The target is a UPF0033 domain-containing protein from Cycloclasticus.

Target sequence: MKYDITLDAKGLNCPLPLLRLKQQLQKSSPGDIIKMLATDPASHLDVGVFIDKSNHQMLRHERDDDIQCFYIKVAD

Starting nanobody binder, numbered sequentially along its chain: QLQLVESGGGLVQAGGSMRLSCAASGTIDDYIVGWHRQAPGKQRELVAKIYKKRTYYDDSVKGRFTISRDNTKNTVYLQMNSLKVEDTAVYYCAAVPSPSIEFEYWGQGTQVTVSS

Co-folded model of the target and the binder:
């Protein structure tokens, strides 16, 4: 899938992956697609809760072994 | 101030089943609610959590435990099947209003003892 920004949060545990996502969103432009990588198994719920309460869009979530990949479109 | 009260714990034989309940003093519709457990001499660990239709389970309980909620009763359940002696612990209900993910409100705990 096409994307503009890689956010590497592998090896980080709650709440750090979500904190890193919030920081990246603050410096991203509307329409950017962030590819976020995480290994904390709770990240799917945590990121999902945040995106559900935001105007950003979860385009895709993939899991390859222990690595989760989120594609997030930044809201305008 | 949200209050959480656990119930349903007790003694059960290995291989058995038990259902825990966490009753909240107010609406939990937009809360993350979770179950943690603490065995003697161990750190408290997250077992499962739920937000709307999203769930998370620790690998040690995946396939055996099911978290669910009934928003009309402001209650969250933990159905525990195929119980093992290592599941023995005090189980705590915890909650936080979204989008925070760090649990803020905690119950007093309910003891679950699994005998062989």
């Amino acid at each position: 899938m096409k994307y503009d920004i890689t956010l590497d949060a592998k090896g980080l545990n709650c709440p750090l992956p979500l904190l890193r996502l919030k920081q990246q969103l603050q410096k991203s432009s509307p329409g950017d697609i962030i590819k976020m990588l995480a290994t904390d198994p709770a990240s799917h719920l945590d990121v999902g809760v945040f995106i559900d309460k935001s105007n950003h869009q979860m385009l895709r979530h993939e899991r390859d072994d222990d690595i989760q990949c989120f594609y997030i479109k930044v809201a305008d | 101030q949200l209050q959480l009260v656990e119930s349903g714990g007790g003694l059960v034989q290995a291989g058995g089943s038990m259902r825990l309940s966490c009753a909240a003093s107010g609406t939990i519709d937009d809360y993350i609610v979770g179950w943690h457990r603490q065995a003697p001499g161990k750190q408290r660990e997250l077992v499962a959590k739920i937000y709307k239709k999203r769930t998370y389970y620790d690998d040690s309980v995946k396939g055996r435990f099911t978290i669910s909620r009934d928003n009309t009763k402001n209650t969250v359940y933990l159905q525990m099947n195929s119980l093992k002696v290592e599941d023995t612990a005090v189980y705590y209900c915890a909650a936080v209003p979204s989008p925070s993910i760090e649990f803020e409100y905690w119950g007093q705990g309910t003891q679950v003892t699994v005998s062989s």

All structures and binding outcomes described here are computed, and none is measured.

What happens when the binder takes Asp30→Asn in CDR1?

Prediction: The variant performs on a par with the starting design in silico. Asp30 lies against the target's Lys53 and forms a salt bridge with it, while neutral Asn keeps only the packing. Nearby, the target's Asp52 trades its salt bridge with the binder's Arg54 for contacts with the binder's Tyr51 and Lys52. The charge at position 30 appears dispensable, and the starting design remains the incumbent, the best design so far and the basis of the next trial.

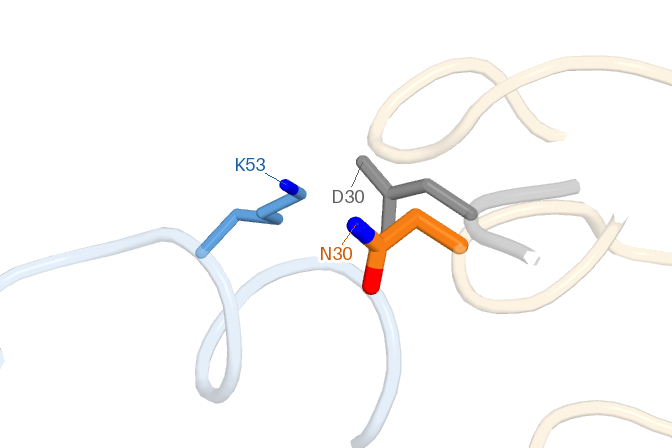
Asp30→Asn beside the target's Lys53, with the old side chain gray, the new one orange and the target blue. The close-ups each come from a single predicted structure, whose polar contacts are dashed; only those that persist from model to model count as bonds in the text.

How does Tyr51→Met in CDR2 fare?

Prediction: It underperforms in silico. The binder's Tyr51 rests on Val49, a hydrophobic residue in a target helix, but with Met the binder cannot be placed reliably. A flexible chain may be a poor substitute for a broad, rigid ring.

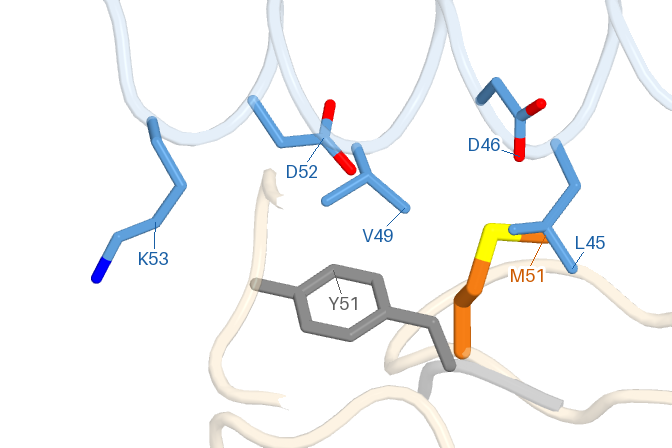
Tyr51→Met laid onto the incumbent's pose, near the target's Leu45, Val49 and Asp52.

What does Tyr56→Leu do, further along CDR2?

Prediction: The calculation disfavors it. In the incumbent, Tyr56 covers the target's Pro41 and Ala42, where a loop meets a helix. The Leu variant has no dependable modelled complex. Aromatic rings often stack well on proline, so losing that flat face is a plausible cost.

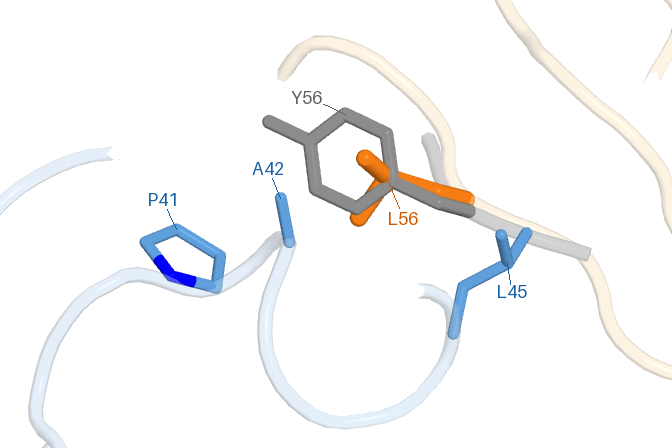
Tyr56→Leu with the target's Pro41, Ala42 and Leu45.

In CDR3, what is the effect of Pro99→Val?

Prediction: This variant underperforms the incumbent in silico. The binder's Pro99 leans on the target's Lys53, and with Val the binding arrangement becomes uncertain. The two side chains are similar in size, which suggests that proline's restraint on the loop backbone matters.

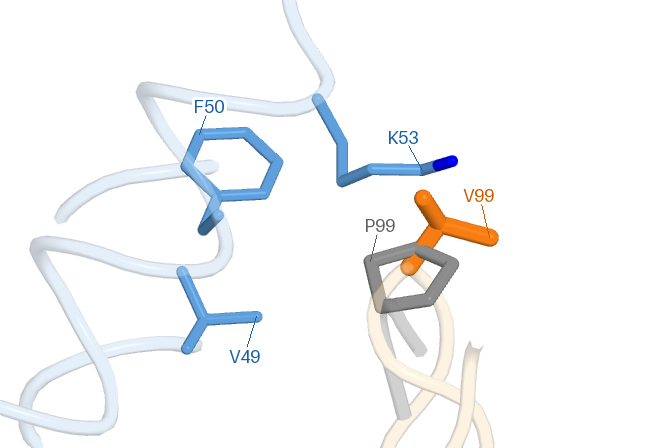
Pro99→Val near the target's Val49, Phe50 and Lys53.

How does Tyr51→Leu compare with the incumbent?

Prediction: Leu is disfavored by the calculation. As with Met, no trustworthy pose emerges to show what replaces the ring's contact with the target's Val49. Two aliphatic replacements have now fallen short, so hydrophobicity alone seems insufficient here.

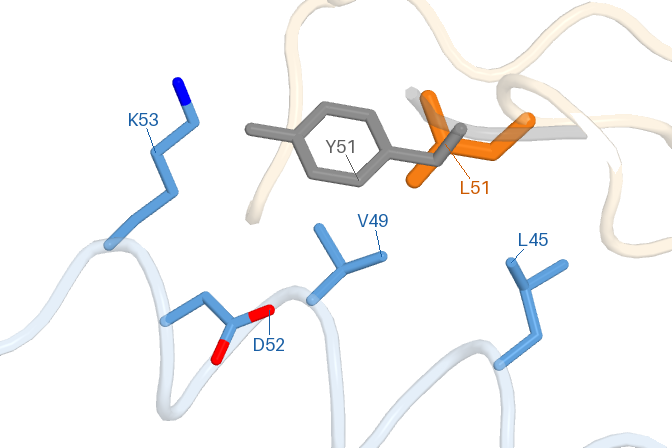
Tyr51→Leu among the target's Leu45, Val49, Asp52 and Lys53.

What follows from Ser98→Tyr in CDR3?

Prediction: The substitution underperforms in silico. The binder's Ser98 only grazes the target's Val49 and Lys53. A larger residue could in principle reach further, yet the Tyr variant has no well-defined placement. The ring may crowd the interface or disturb the loop.

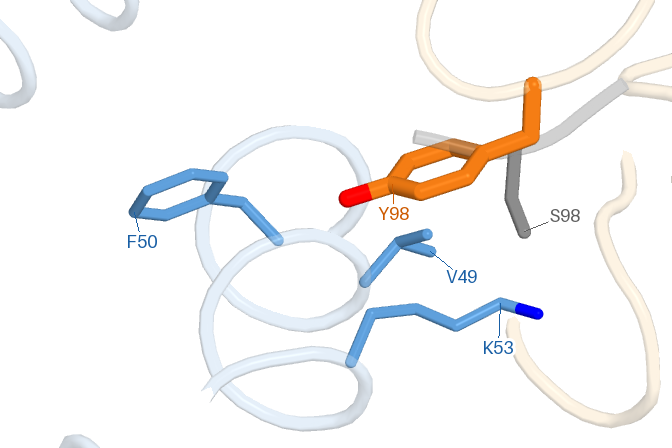
Ser98→Tyr beside the target's Val49, Phe50 and Lys53.

How is Ile32→Met in CDR1 judged?

Prediction: The calculation favors the incumbent over it. The binder's Ile32 sits on the target's Leu45 and Val49, a hydrophobic patch spanning one helical turn. Met is also nonpolar but leaves the pose unresolved, perhaps because the patch suits a compact, branched shape.

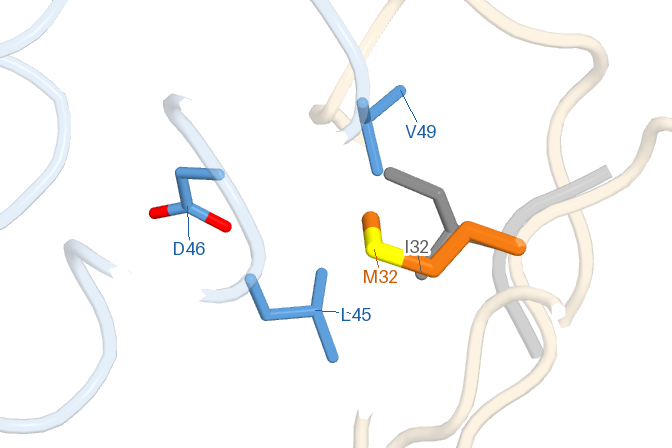
Ile32→Met with the target's Leu45, Asp46 and Val49.

And what about Ile32→Arg?

Prediction: Arg also underperforms in silico, and its contacts cannot be read with confidence. Although the target's acidic Asp46 is nearby, the substitution puts a long, charged chain where Ile meets the target's Leu45 and Val49. Together with Met, this suggests that the site is particular about shape.

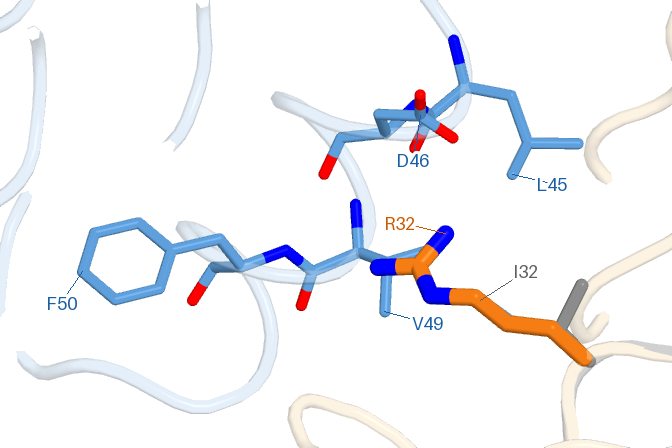
Ile32→Arg laid onto the incumbent's pose, by the target's Leu45, Asp46, Val49 and Phe50.

Where does Lys49→His in CDR2 leave the design?

Prediction: The design is disfavored by the calculation. The binder's Lys49 does two jobs, lying along the target's Leu45 and forming a salt bridge with its Asp46. The His variant yields no reliable complex. Being shorter and mostly neutral, His probably cannot fill both roles.

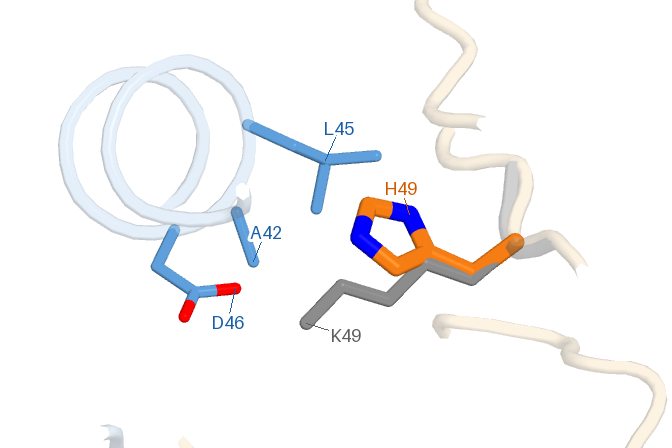
Lys49→His laid onto the incumbent's pose, with the target's Ala42, Leu45 and Asp46.

What comes of Arg54→Tyr in CDR2?

Prediction: This variant outperforms the incumbent in silico. Arg54 contacts the target's Leu45 and Gly48 and pairs with its Asp52, whereas Tyr settles against the target's His44, Gly48 and Met58. Glycine has no side chain, so it leaves an open spot on the helix that a flat ring may cover well. The binder's Tyr51 also gains packing and a hydrogen bond with the target's Asp52.

There are apparent costs. The binder's Ile32 and Pro99 lose touch with the target's Val49 and Lys53, respectively, its Lys49 loses the salt bridge to the target's Asp46, and its Asp30 comes near the like charge of the target's Asp52. Even so, Tyr54 is carried forward in the new incumbent.

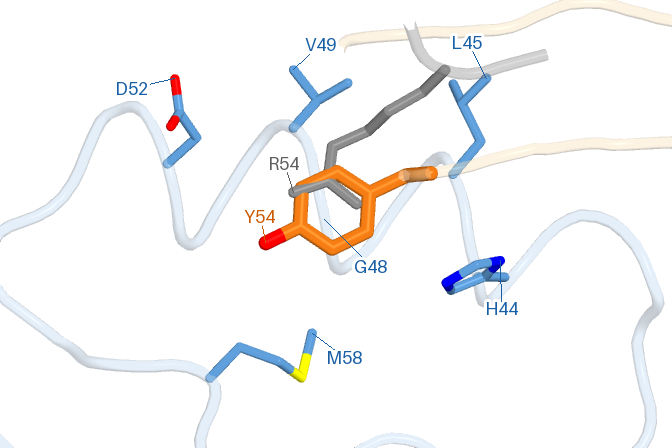
Arg54→Tyr among the target's His44, Leu45, Gly48, Asp52 and Met58.

With Tyr54 in place, how does Pro97→Glu in CDR3 perform?

Prediction: It is strongly favored by the calculation. Pro97 has no consistent contact with the target, while Glu97 makes a backbone hydrogen bond to the target's Lys53. The binder's Asp30 exchanges its salt bridge with that lysine for a backbone hydrogen bond and is no longer close to the target's Asp52. The binder's Ile32 regains the target's Val49, and its Lys49 again pairs with the target's Asp46, though a backbone hydrogen bond between the binder's Thr55 and the target's His44 is lost.

Because the new bond involves backbone, the benefit may come more from removing proline's constraint than from adding a charge. Glu97 joins the incumbent.

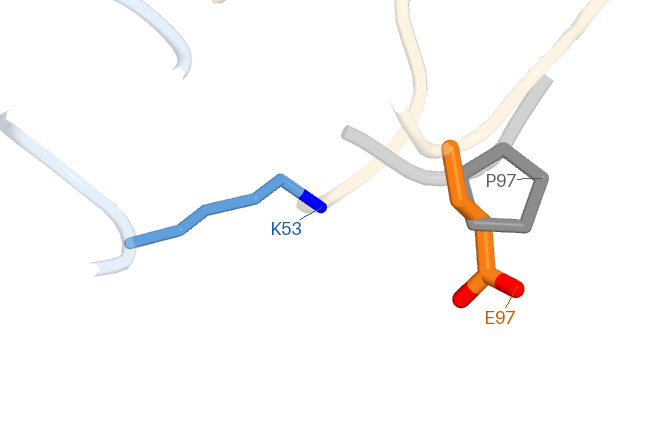
Pro97→Glu beside the target's Lys53, with the old binder laid onto the new pose.

What does Ser100→Met change in the same loop?

Prediction: Met outperforms Ser in silico. The binder's small, polar Ser100 merely brushes the target's Leu18, but Met lies against both Leu18 and Leu19 on that helix. The longer nonpolar chain probably buries hydrophobic surface that Ser leaves uncovered. The incumbent now carries Tyr54, Glu97 and Met100.

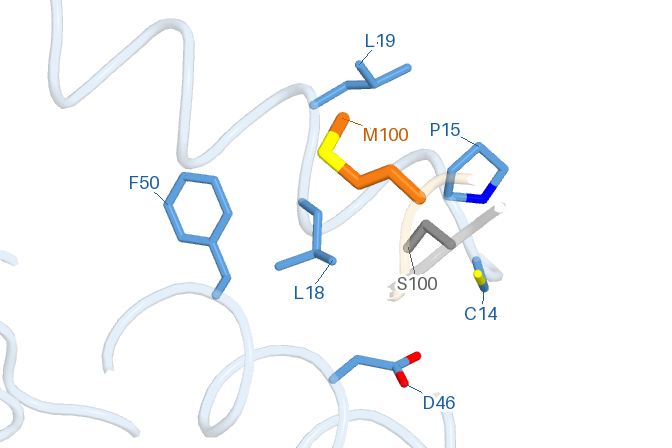
Ser100→Met near the target's Pro15, Leu18, Leu19 and Phe50.

How does Met100→Phe compare?

Prediction: The calculation has no clear preference. Phe keeps the contacts with the target's Leu18 and Leu19 and also reaches its Lys22 and Phe50, yet the wider footprint brings no evident advantage. Covering the leucines may be what counts, and Met100 stays.

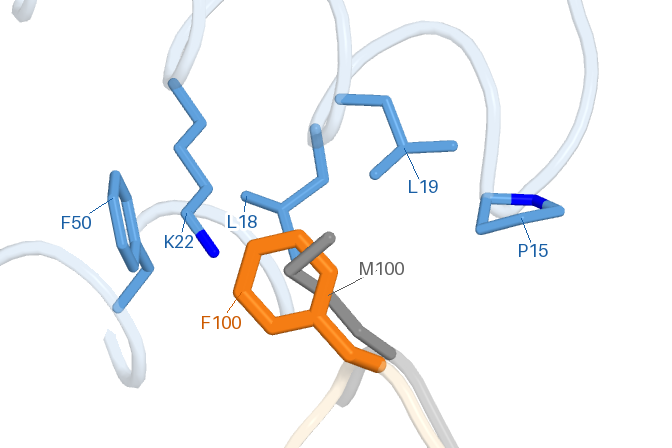
Met100→Phe with the target's Leu18, Leu19, Lys22 and Phe50.

Back in CDR2, what is the result of Tyr56→Trp?

Prediction: Trp underperforms in silico. It rests on the target's Pro41 and Ala42 just as Tyr does, and the binder's Met100 even gains contact with the target's Lys22, so the contacts do not explain the drop. With Leu also disfavored earlier, Tyr seems the best fit of the three.

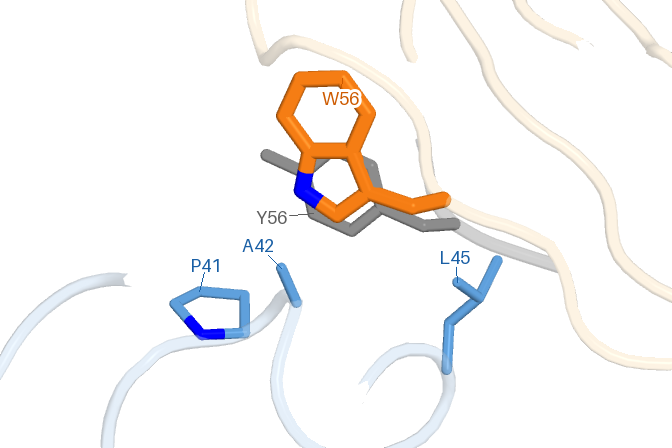
Tyr56→Trp beside the target's Pro41, Ala42 and Leu45.

How does the design respond to Tyr54→His?

Prediction: It underperforms by a wide margin in silico. In the current incumbent, Tyr54 spans the target's His44, Leu45 and Gly48, and of these His retains only Leu45. The smaller, more polar ring apparently cannot cover the same stretch of helix.

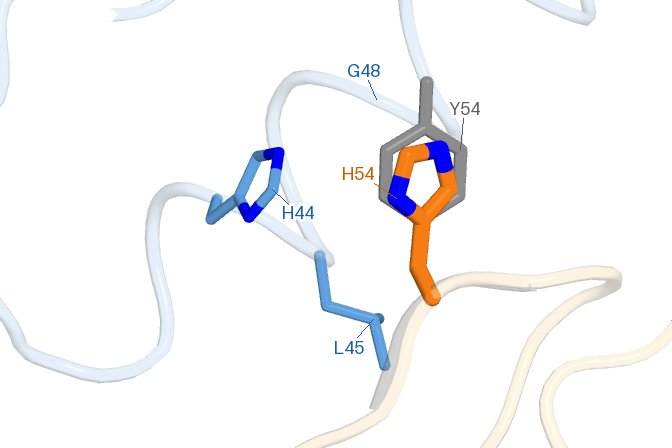
Tyr54→His with the target's His44, Leu45 and Gly48.

What happens with Lys49→Asn?

Prediction: The calculation strongly disfavors it. Short, neutral Asn loses the salt bridge to the target's Asp46 and hardly reaches its Leu45. The binder's Tyr56 takes over from Tyr51 in touching that leucine, and its Met100 reaches the target's Lys22, while its framework Lys62 approaches the like-charged Arg63 of the target. As with His, the likely problem is the loss of lysine's reach and charge.

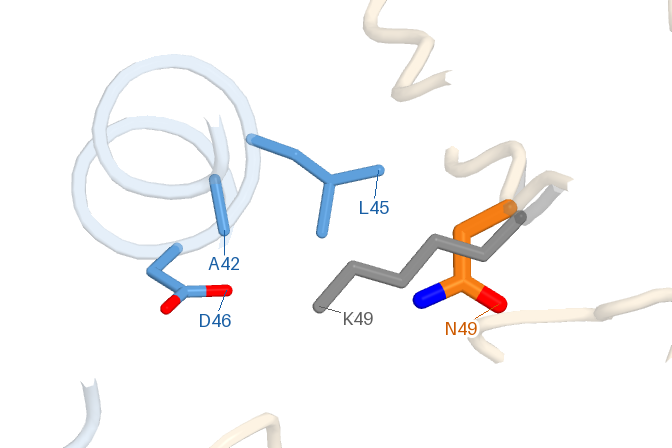
Lys49→Asn near the target's Ala42, Leu45 and Asp46.

What is the effect of Thr55→Met in CDR2?

Prediction: Variant and incumbent are about level in silico. Both Thr and Met make only glancing contact with the target's Leu45. Extra hydrophobic length seems to offer little at a position so weakly engaged, and Thr55 is retained.

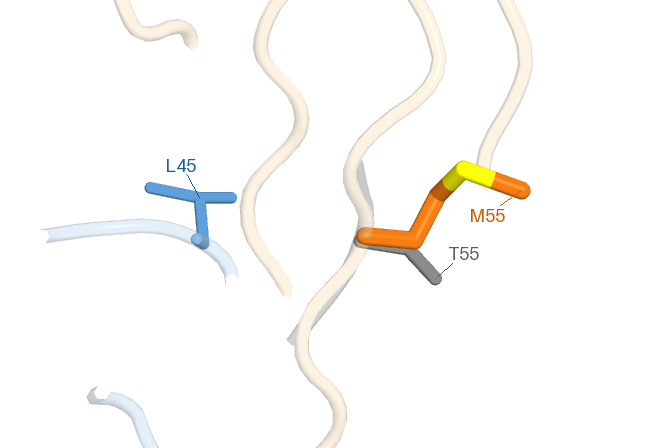
Thr55→Met beside the target's Leu45.

How does Tyr54→Lys fare?

Prediction: Lys is disfavored by the calculation. It keeps contact with the target's His44 and Leu45 but misses Gly48, and the penalty is milder than for His, which also misses His44. Since the original Arg reaches Gly48 without His44, Tyr's advantage may lie in covering both of these target residues at once.

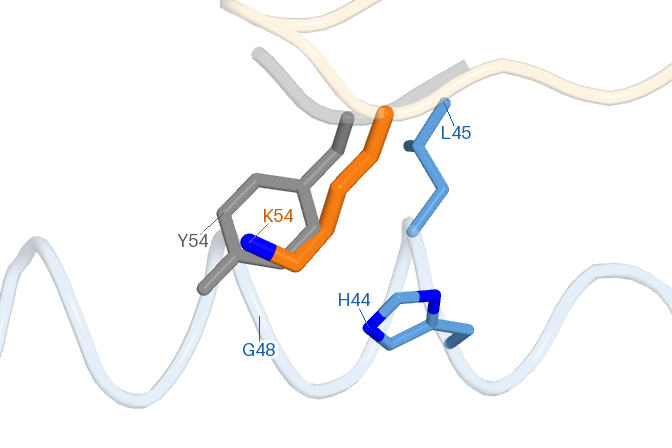
Tyr54→Lys with the target's His44, Leu45 and Gly48.

What does Glu97→Leu do in CDR3?

Prediction: The calculation neither favors nor disfavors it. Leu makes the same backbone hydrogen bond to the target's Lys53 despite having no charge. This supports the inference that the earlier gain comes from replacing proline, and the incumbent keeps Glu97.

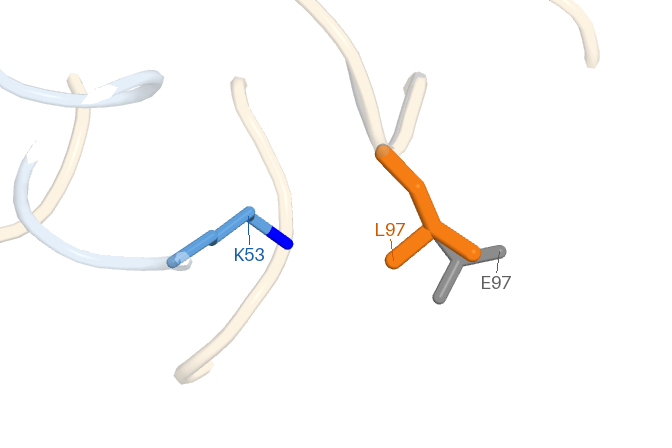
Glu97→Leu beside the target's Lys53.

Which design comes out best overall?

Prediction: The binder with Arg54→Tyr + Pro97→Glu + Ser100→Met far outperforms the starting design in silico, and its interface is modelled with confidence.

Its sequence: QLQLVESGGGLVQAGGSMRLSCAASGTIDDYIVGWHRQAPGKQRELVAKIYKKYTYYDDSVKGRFTISRDNTKNTVYLQMNSLKVEDTAVYYCAAVESPMIEFEYWGQGTQVTVSS

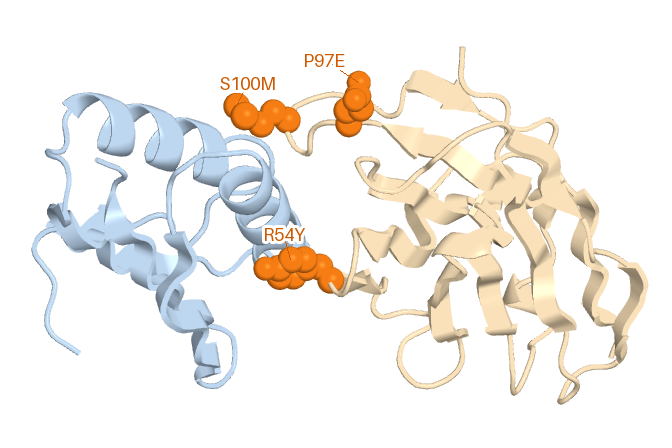
The whole final complex, with the target pale blue, the binder pale orange and the side chains that differ from the start as orange spheres.

What does this target want from a binder?

The predictions favor hydrophobic and aromatic cover for the target helix around Leu45 and Val49. The binder supplies it with branched Ile32 and with Tyr51, which also hydrogen-bonds to the target's Asp52. The binder's Tyr54 extends the cover over the target's His44 and Gly48, and its Tyr56 over the target's Pro41 and Ala42. Long, positive side chains meet the helix's acidic residues, the binder's Lys49 pairing with Asp46 and its Lys52 with Asp52, although only position 49 is tested by substitution.

In CDR3, the predictions favor a residue at 97 that permits the backbone hydrogen bond to the target's Lys53, with Glu and Leu serving about equally. They also prefer Ser to Tyr at 98, Pro to Val at 99, and a sizeable nonpolar side chain at 100, Met or Phe, against the target's Leu18 and Leu19.

The binder's positions 30 and 55 tolerate the substitutions tried, without benefit. The changes predicted to weaken binding, and so best avoided, are exchanging the interface tyrosines, even for the other rings tried, lengthening Ile32, giving up the reach and charge of Lys49, and placing proline at 97.